# A nanobody against a DUF2185 protein, swap by swap

The surface this nanobody covered was a patch of strands, rich in hydrophobic side chains and bordered by charged helices and loops. It belonged to a DUF2185 domain-containing protein from Pseudomonadota. Nothing here was tested at the bench: every structure and every change in binding was a model's prediction.

The target: MLWKFEDPQNVAVFVNRRAIQDGGWIARVVHDDDDGAWQFHAHGSEEVDEKDIMILSLRNIVKKDSTIMQLADLPYGWHAWRETKSSPWKRGKRV

The starting nanobody: EVQLVESGGGLVQPGGSLRLSCAASGRTSILNSMGWFRQAPGQEREFVALIQLDIDFTDYSDSAKGRFTISRDNAKNTVYLQMNSLKPEDTGVYFCAAQDADNYKKFYWGQGTQVTVSS

Folding the sequences together gives this model.
């Protein structure tokens, strides 16, 4: 797989466990403007329980969902979202 | 309010093995995950391995996968890193880290244990 992120493959990222547990999928991606951290969130919940947020390598996230590589150029302070697992990613600047 | 103490580092020949331990004390019920990072001189601290404390889930960096195994002993609040097939590039200070369950960007860090792999 050709790696497109500026971040190293082994960089630690934040993921809502519900996005990677059985039946889950990544519905929203955030590239934080203050520290450049990546966050990966599940469909359905506006409220995030911080106990659900865990750390994974960015490579493992891309292995679980290869469409994440399409977001390698997502700028600091932007986010991406999709309505279904098969929908194209939409992106915009966070408000 | 959480303290992490690493042990098990040392000098080993290439191809050798070491087992690192990280004992957590204090308010350990507030921890979500524990893991290992390492730092070589002149390098940034890098992720090595992670274990979740409330579900059966582990993750590894590419350099660790297949050679290192993270495990835990809940009765002792201790996490282990079994490092096999060690290479000179594994040399560095290995830090235990623990993630706060209520503030996912807050981490508690140990003081580190030195691992040196040289012929």
């Amino acid at each position: 797989m050709l790696w497109k992120f500026e971040d190293p493959q082994n960089v630690a990222v934040f993921v809502n466990r519900r996005a990677i547990q059985d039946g889950g999928w990544i519905a929203r991606v955030v590239h934080d403007d203050d520290d450049g951290a990546w966050q990966f969130h599940a469909h359905g919940s506006e409220e995030v329980d911080e106990k659900d947020i865990m750390i994974l390598s960015l490579r493992n996230i891309v292995k679980k969902d290869s469409t994440i590589m399409q977001l390698a150029d997502l700028p600091y302070g932007w986010h991406a979202w999709r309505e279904t697992k098969s929908s194209p990613w939409k992106r915009g600047k966070r408000v | 309010e959480v303290q992490l103490v690493e042990s098990g580092g040392g000098l080993v020949q290439p191809g050798g093995s070491l087992r690192l331990s990280c004992a957590a004390s204090g308010r350990t019920s507030i921890l979500n995950s524990m893991g290992w990072f390492r730092q070589a001189p002149g390098q940034e601290r890098e992720f090595v391995a992670l274990i979740q404390l409330d579900i059966d889930f582990t993750d590894y960096s590419d350099s660790a996968k297949g050679r290192f195994t993270i495990s835990r002993d809940n009765a002792k609040n201790t996490v282990y890193l079994q490092m096999n097939s060690l290479k000179p590039e594994d040399t560095g200070v290995y830090f235990c880290a623990a993630q706060d369950a209520d503030n996912y960007k807050k981490f508690y860090w140990g003081q580190g244990t030195q691992v040196t792999v040289s012929s």

Numbering runs sequentially along each chain, without an antibody scheme. Both chains began with an Ile55, so we need to keep those apart.

## 1. Leucine in place of Phe57

We began in the binder's CDR2, with leucine in place of Phe57, whose ring lay against the target's Met54 and Leu56.

Taken alone, this swap was predicted to loosen binding relative to the starting design. The variant could not be placed reliably, so we can only suppose that leucine covered that hydrophobic pair less well.

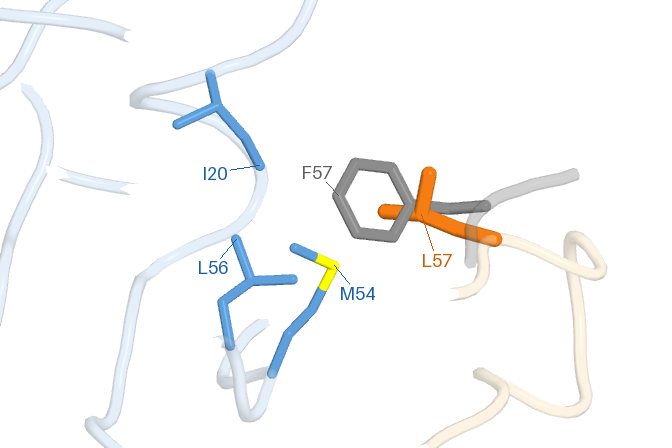
Leucine (orange) in place of the binder's Phe57 (gray), with the target's Ile20, Met54 and Leu56 (blue). Only one of the repeated predictions is pictured each time, with dashes for its possible hydrogen bonds; only those that persist from model to model count as bonds in the text.

## 2. Swaps at 55, 101 and 103

This design put glutamine in place of the binder's Ile55, leucine in place of Ala101 and serine in place of Asn103. The isoleucine had grazed the target's Arg17, and the alanine its Glu50 and Lys51. The asparagine's backbone had hydrogen-bonded to Glu50.

Computed affinity decreased relative to the start. The pose was uncertain, and no single swap could be blamed.

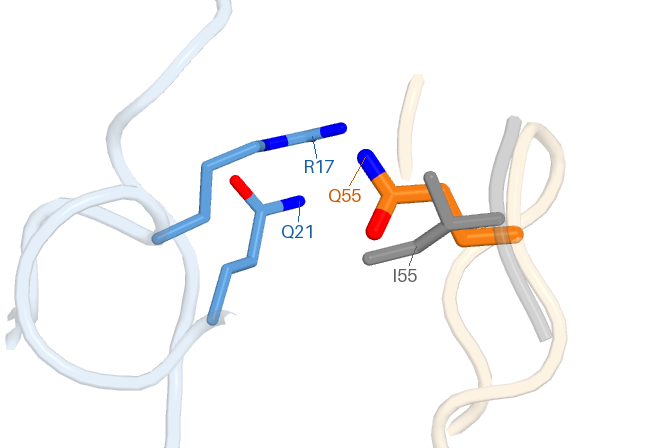
Glutamine in place of the binder's Ile55, laid onto the earlier pose, near the target's Arg17 and Gln21.

## 3. Phenylalanine in place of Leu50

Next came phenylalanine in place of Leu50, a CDR2 residue resting on the target's Ile55.

Edited this way, the binder was expected to hold far more strongly, and it became the best design so far. The ring kept that contact. In the framework, Phe37 and Phe47 now reached the same isoleucine, and Phe47 also met the target's Leu56. The binder's Asn32 lost a hydrogen bond and Gln99 some packing, but a fuller hydrophobic cluster probably outweighed both.

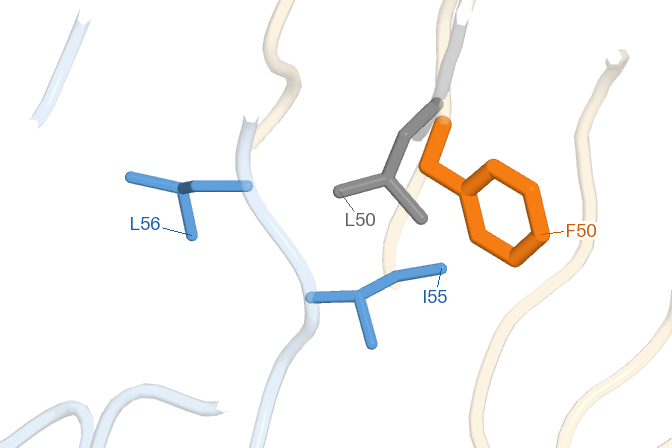
Phenylalanine in place of the binder's Leu50, beside the target's Ile55 and Leu56.

## 4. Phenylalanine in place of Tyr104

In CDR3, we had phenylalanine in place of Tyr104. The tyrosine had packed against the target's Phe14, Glu50 and Ile53, hydrogen-bonding to Gln39 and, through its backbone, to Glu50.

On its own, this swap was predicted to tighten binding, and it was carried forward. The ring retained its packing and backbone bond, and now simply leaned on Gln39. Perhaps the hydroxyl's hydrogen bond had not repaid the cost of shedding water.

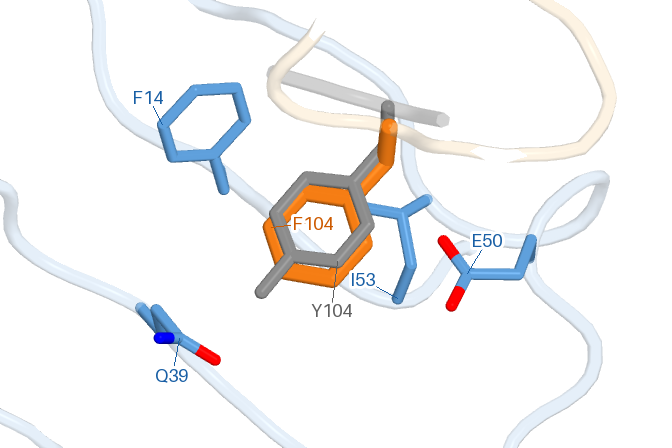
Phenylalanine in place of the binder's Tyr104, among the target's Phe14, Gln39, Glu50 and Ile53.

## 5. Leucine in place of Gln52

Back in CDR2, this design had leucine in place of Gln52, which lay against the target's Met54.

Modelled affinity fell far below that of the best design so far. Leucine still touched Met54, but the binder's Ile55 left the target's Arg17, and its Asp59 stopped packing against Asn60. The glutamine may have helped position the loop.

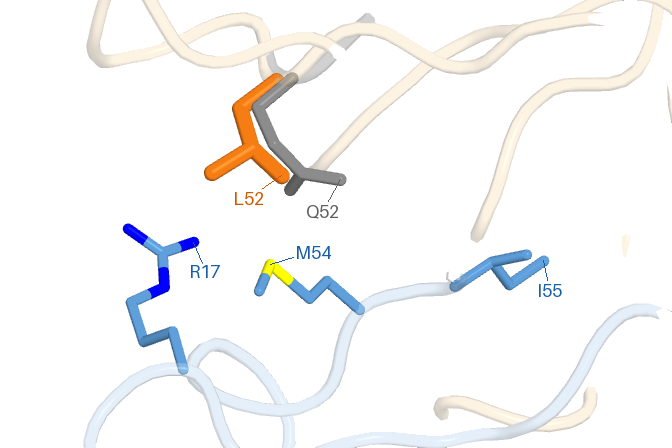
Leucine in place of the binder's Gln52, with the target's Arg17, Met54 and Ile55.

## 6. Glutamine in place of Ala101

Then came glutamine in place of Ala101, in CDR3, where the alanine only brushed the target's Glu50 and Lys51.

So edited, the binder was expected to hold about as strongly, and the swap was not kept. Glutamine reached Lys51, but that contact at the rim apparently added little.

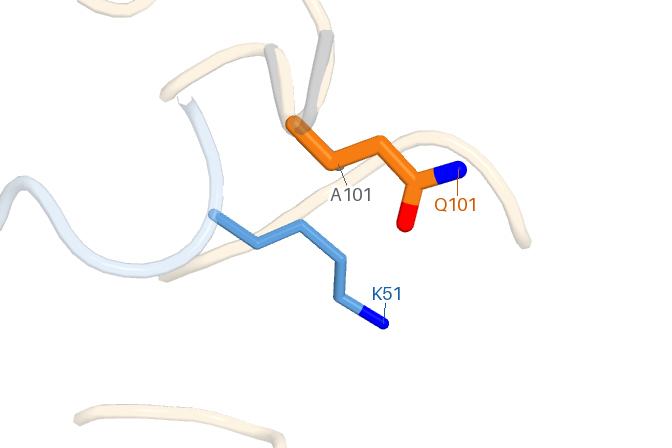
Glutamine in place of the binder's Ala101, next to the target's Lys51.

## 7. Arginine in place of Asn103

Further along CDR3, we had arginine in place of Asn103, by now only in light contact with the target's Glu50.

Taken alone, the swap was predicted to weaken binding greatly. We might have imagined a salt bridge to Glu50, but no dependable pose emerged, and the contacts left the result unexplained.

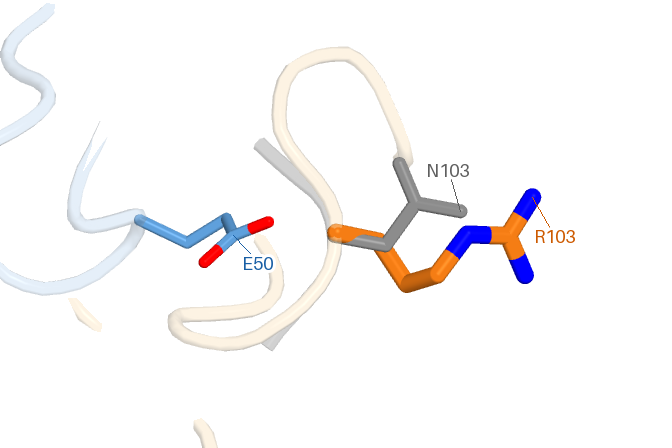
Arginine in place of the binder's Asn103, with the target's Glu50.

## 8. Swaps at 32, 59 and 102

This design combined valine in place of Asn32, glutamate in place of Asp59 and glycine in place of Asp102. In CDR1, Asn32 had touched the target's Lys51 and bonded to its backbone. Asp59 had packed against the target's Leu56 and Asn60, hydrogen-bonding to Asn60 and the Ser57 backbone, while Asp102 skimmed Glu50.

Predicted affinity dropped sharply against the best design so far. The hydrogen bonds from positions 32 and 59 vanished, and the binder's Gln52 and Phe57 lost packing, although its Asp62 gained a contact with the target's Lys63. Those losses plausibly mattered, but the swaps could not be separated.

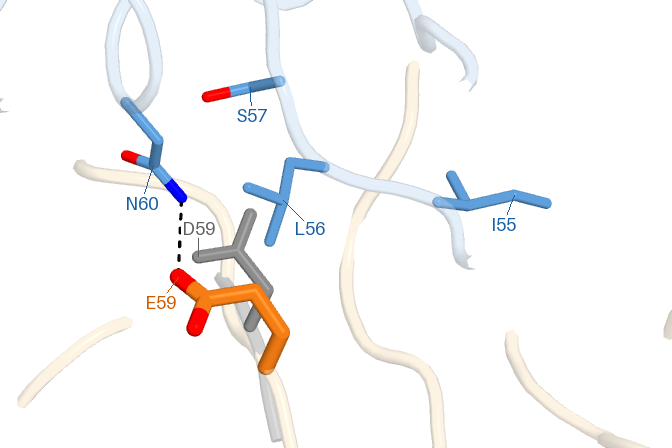
Glutamate in place of the binder's Asp59, with the target's Ile55, Leu56, Ser57 and Asn60.

## 9. Proline in place of Ile55

Here we had proline in place of the binder's Ile55, which now packed against the target's Arg17.

With this change, the binder was expected to hold far less strongly. Proline still met Arg17, but the binder's Phe57 left the target's Ile20, and Tyr60 lost its backbone bond to the target's Asn60. Proline's constrained backbone may have distorted CDR2.

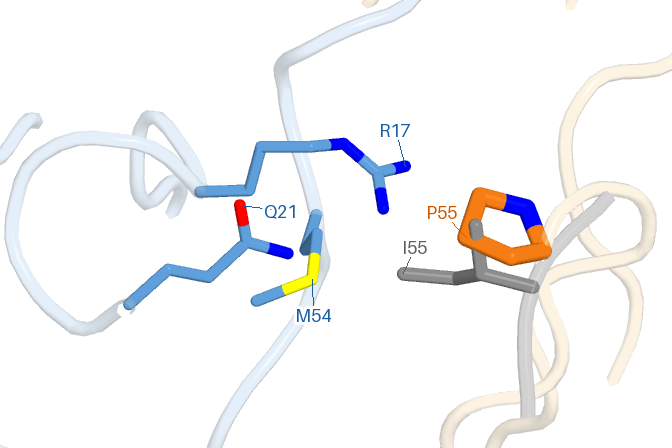
Proline in place of the binder's Ile55, near the target's Arg17, Gln21 and Met54.

## 10. Swaps at 50, 55 and 101

Next were valine in place of Phe50, histidine in place of the binder's Ile55 and tyrosine in place of Ala101. The old residues had met, respectively, the target's Ile55, its Arg17 and, faintly, its Glu50 and Lys51.

Together, these swaps were predicted to loosen binding greatly. Histidine hydrogen-bonded to Arg17 and tyrosine reached Lys51, but valine hardly met the target's Ile55, and the binder's Asp59 lost its bond to the Ser57 backbone. A gap at position 50 was a plausible cause, though not an isolated one.

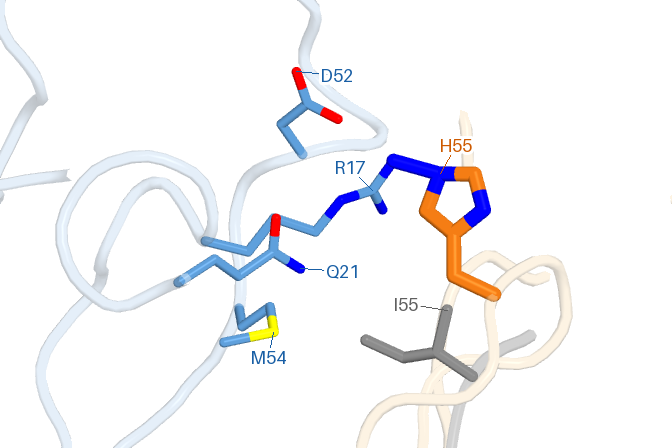
Histidine in place of the binder's Ile55, with the target's Arg17, Gln21, Asp52 and Met54.

## 11. Swaps at 55, 101 and 103

This design carried glycine in place of the binder's Ile55, glutamate in place of Ala101 and serine in place of Asn103. The isoleucine had rested on the target's Arg17, while the others grazed Glu50 and, for alanine, Lys51.

Computed affinity decreased steeply relative to the best design so far. Without a trustworthy pose, the contacts offered no explanation.

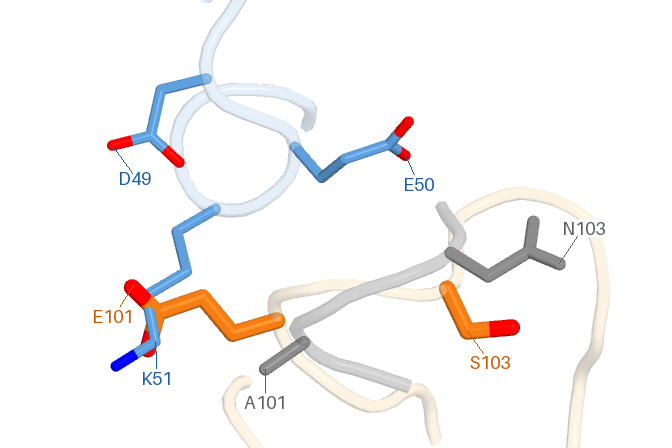
Glutamate and serine in place of the binder's Ala101 and Asn103, laid onto the earlier pose, near the target's Asp49, Glu50 and Lys51.

## 12. Methionine in place of Gln52

We returned to the neighbor of the target's Met54, with methionine in place of the binder's Gln52.

So altered, the binder was expected to hold much less strongly. Methionine kept the Met54 contact, and the binder's Asn32 regained a bond to the target's Ile53 backbone, but its Ile55 again left Arg17. Leucine and methionine both lack glutamine's amide, suggesting that this polar group mattered.

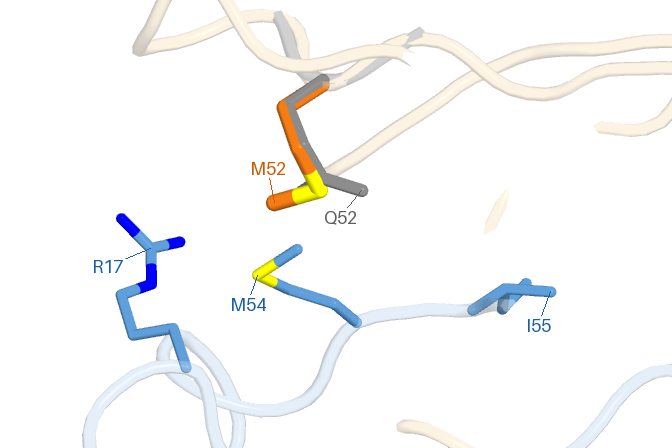
Methionine in place of the binder's Gln52, with the target's Arg17, Met54 and Ile55.

## 13. Swaps at 59, 101 and 105

Here came asparagine in place of Asp59, glycine in place of Ala101 and histidine in place of Lys105. Asp59 had engaged the target's Leu56, Ser57 and Asn60, and Ala101 had brushed Glu50 and Lys51. Lys105 had lain on the target's Phe14, forming salt bridges with Asp32, Asp34 and Asp35.

As a set, these swaps were predicted to weaken binding greatly, and the pose was unreliable. A mostly neutral histidine would suit that acidic cluster poorly, though the other swaps may have contributed.

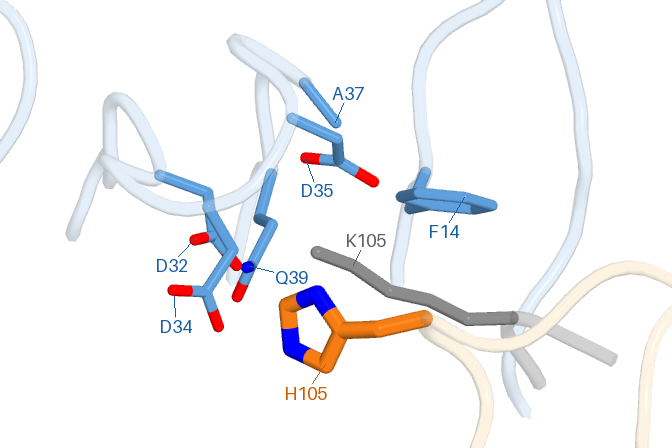
Histidine in place of the binder's Lys105, with the target's Phe14, Asp32, Asp34, Asp35, Ala37 and Gln39.

## 14. Tyrosine in place of Asn103

This design put tyrosine in place of Asn103, the CDR3 residue that skimmed the target's Glu50.

Modelled affinity fell far below that of the best design so far, and placement was again uncertain. Every design that replaced this asparagine, even with small serine, had lacked a reliable pose, so it may have supported the loop's shape.

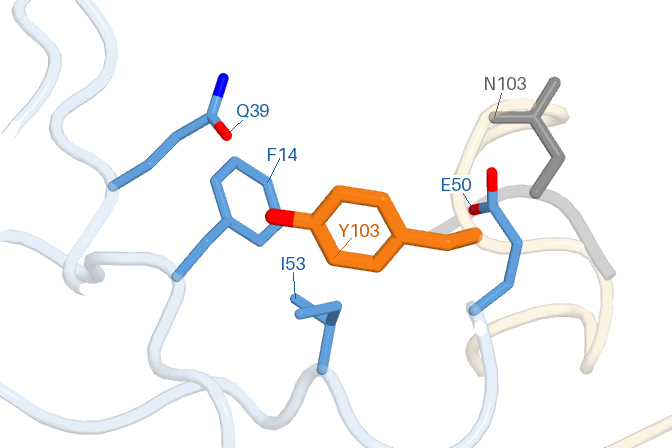
Tyrosine in place of the binder's Asn103, laid onto the earlier pose, with the target's Phe14, Gln39, Glu50 and Ile53.

## 15. Swaps at 59, 101 and 102

Then came serine in place of Asp59, leucine in place of Ala101 and asparagine in place of Asp102. Asp59 had touched the target's Leu56 and bonded to Ser57 and Asn60. The other two had grazed Glu50, with the alanine also near Lys51.

With these swaps, the binder was expected to hold more strongly, and all three were carried forward. Serine stayed on Leu56 and hydrogen-bonded to the backbone of the target's Ile55. Leucine packed against Lys51, and the binder's Asn32 bonded to the Ile53 backbone. Asn102 still hardly met Glu50, though removing a negative charge there may have helped. No swap could take sole credit.

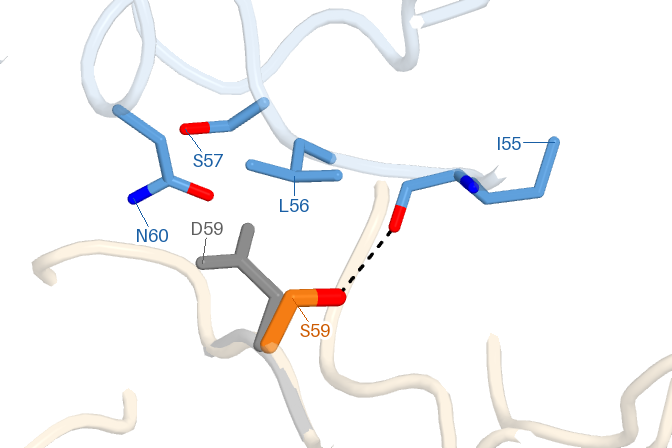
Serine in place of the binder's Asp59, with the target's Ile55, Leu56, Ser57 and Asn60.

## 16. Leucine in place of Phe50

This design put leucine in place of the binder's Phe50, which sat on the target's Ile55.

Taken alone, the swap was predicted to loosen binding greatly. Leucine kept that contact, but the binder's Phe57 left the target's Ile20 and Leu56, and Tyr60 lost its backbone bond to Asn60. As design 3 had suggested, the larger ring seemed to seat the surrounding interface.

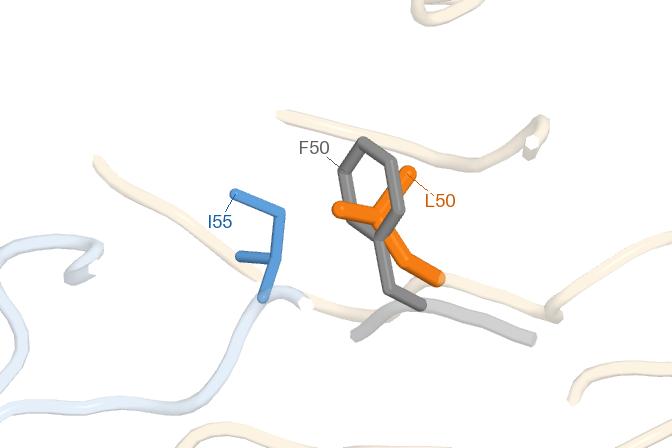
Leucine in place of the binder's Phe50, beside the target's Ile55.

## What this target asked of a binder

Design 15 was the overall best, with a confidently modelled interface and far stronger predicted binding than the start. It carried Phe50, Ser59, Leu101, Asn102 and Phe104.

Its sequence: EVQLVESGGGLVQPGGSLRLSCAASGRTSILNSMGWFRQAPGQEREFVAFIQLDIDFTSYSDSAKGRFTISRDNAKNTVYLQMNSLKPEDTGVYFCAAQDLNNFKKFYWGQGTQVTVSS

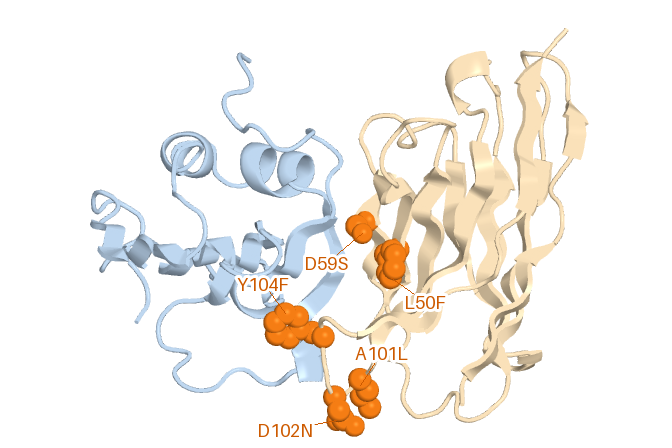
The final complex, with the target pale blue, the binder pale orange and side chains that differ from the start as orange spheres.

The predictions favored aromatic rings over the target's hydrophobic strands: the binder's Phe50 on Ile55, Phe57 on Met54 and Leu56, and Phe104, without a hydroxyl, against Phe14 and Ile53. The binder's Phe47 and Phe107 completed this cover, though neither was varied.

Around it, the favored design paired charges: the binder's Lys105 with the target's Asp32, Asp34 and Asp35, its Asp54 with Arg17, and its Asp62 with Arg59 and Lys63. None of these pairings was tested alone. Small, polar Ser59, hydrophobic Leu101 and neutral Asn102 were favored only as a group.

Finally, the predictions favored keeping the binder's Gln52, Ile55 and Asn103, despite their modest contacts. They argued against shrinking the rings at 50 and 57, and against leucine or methionine at 52, proline at 55 and bulky side chains at 103.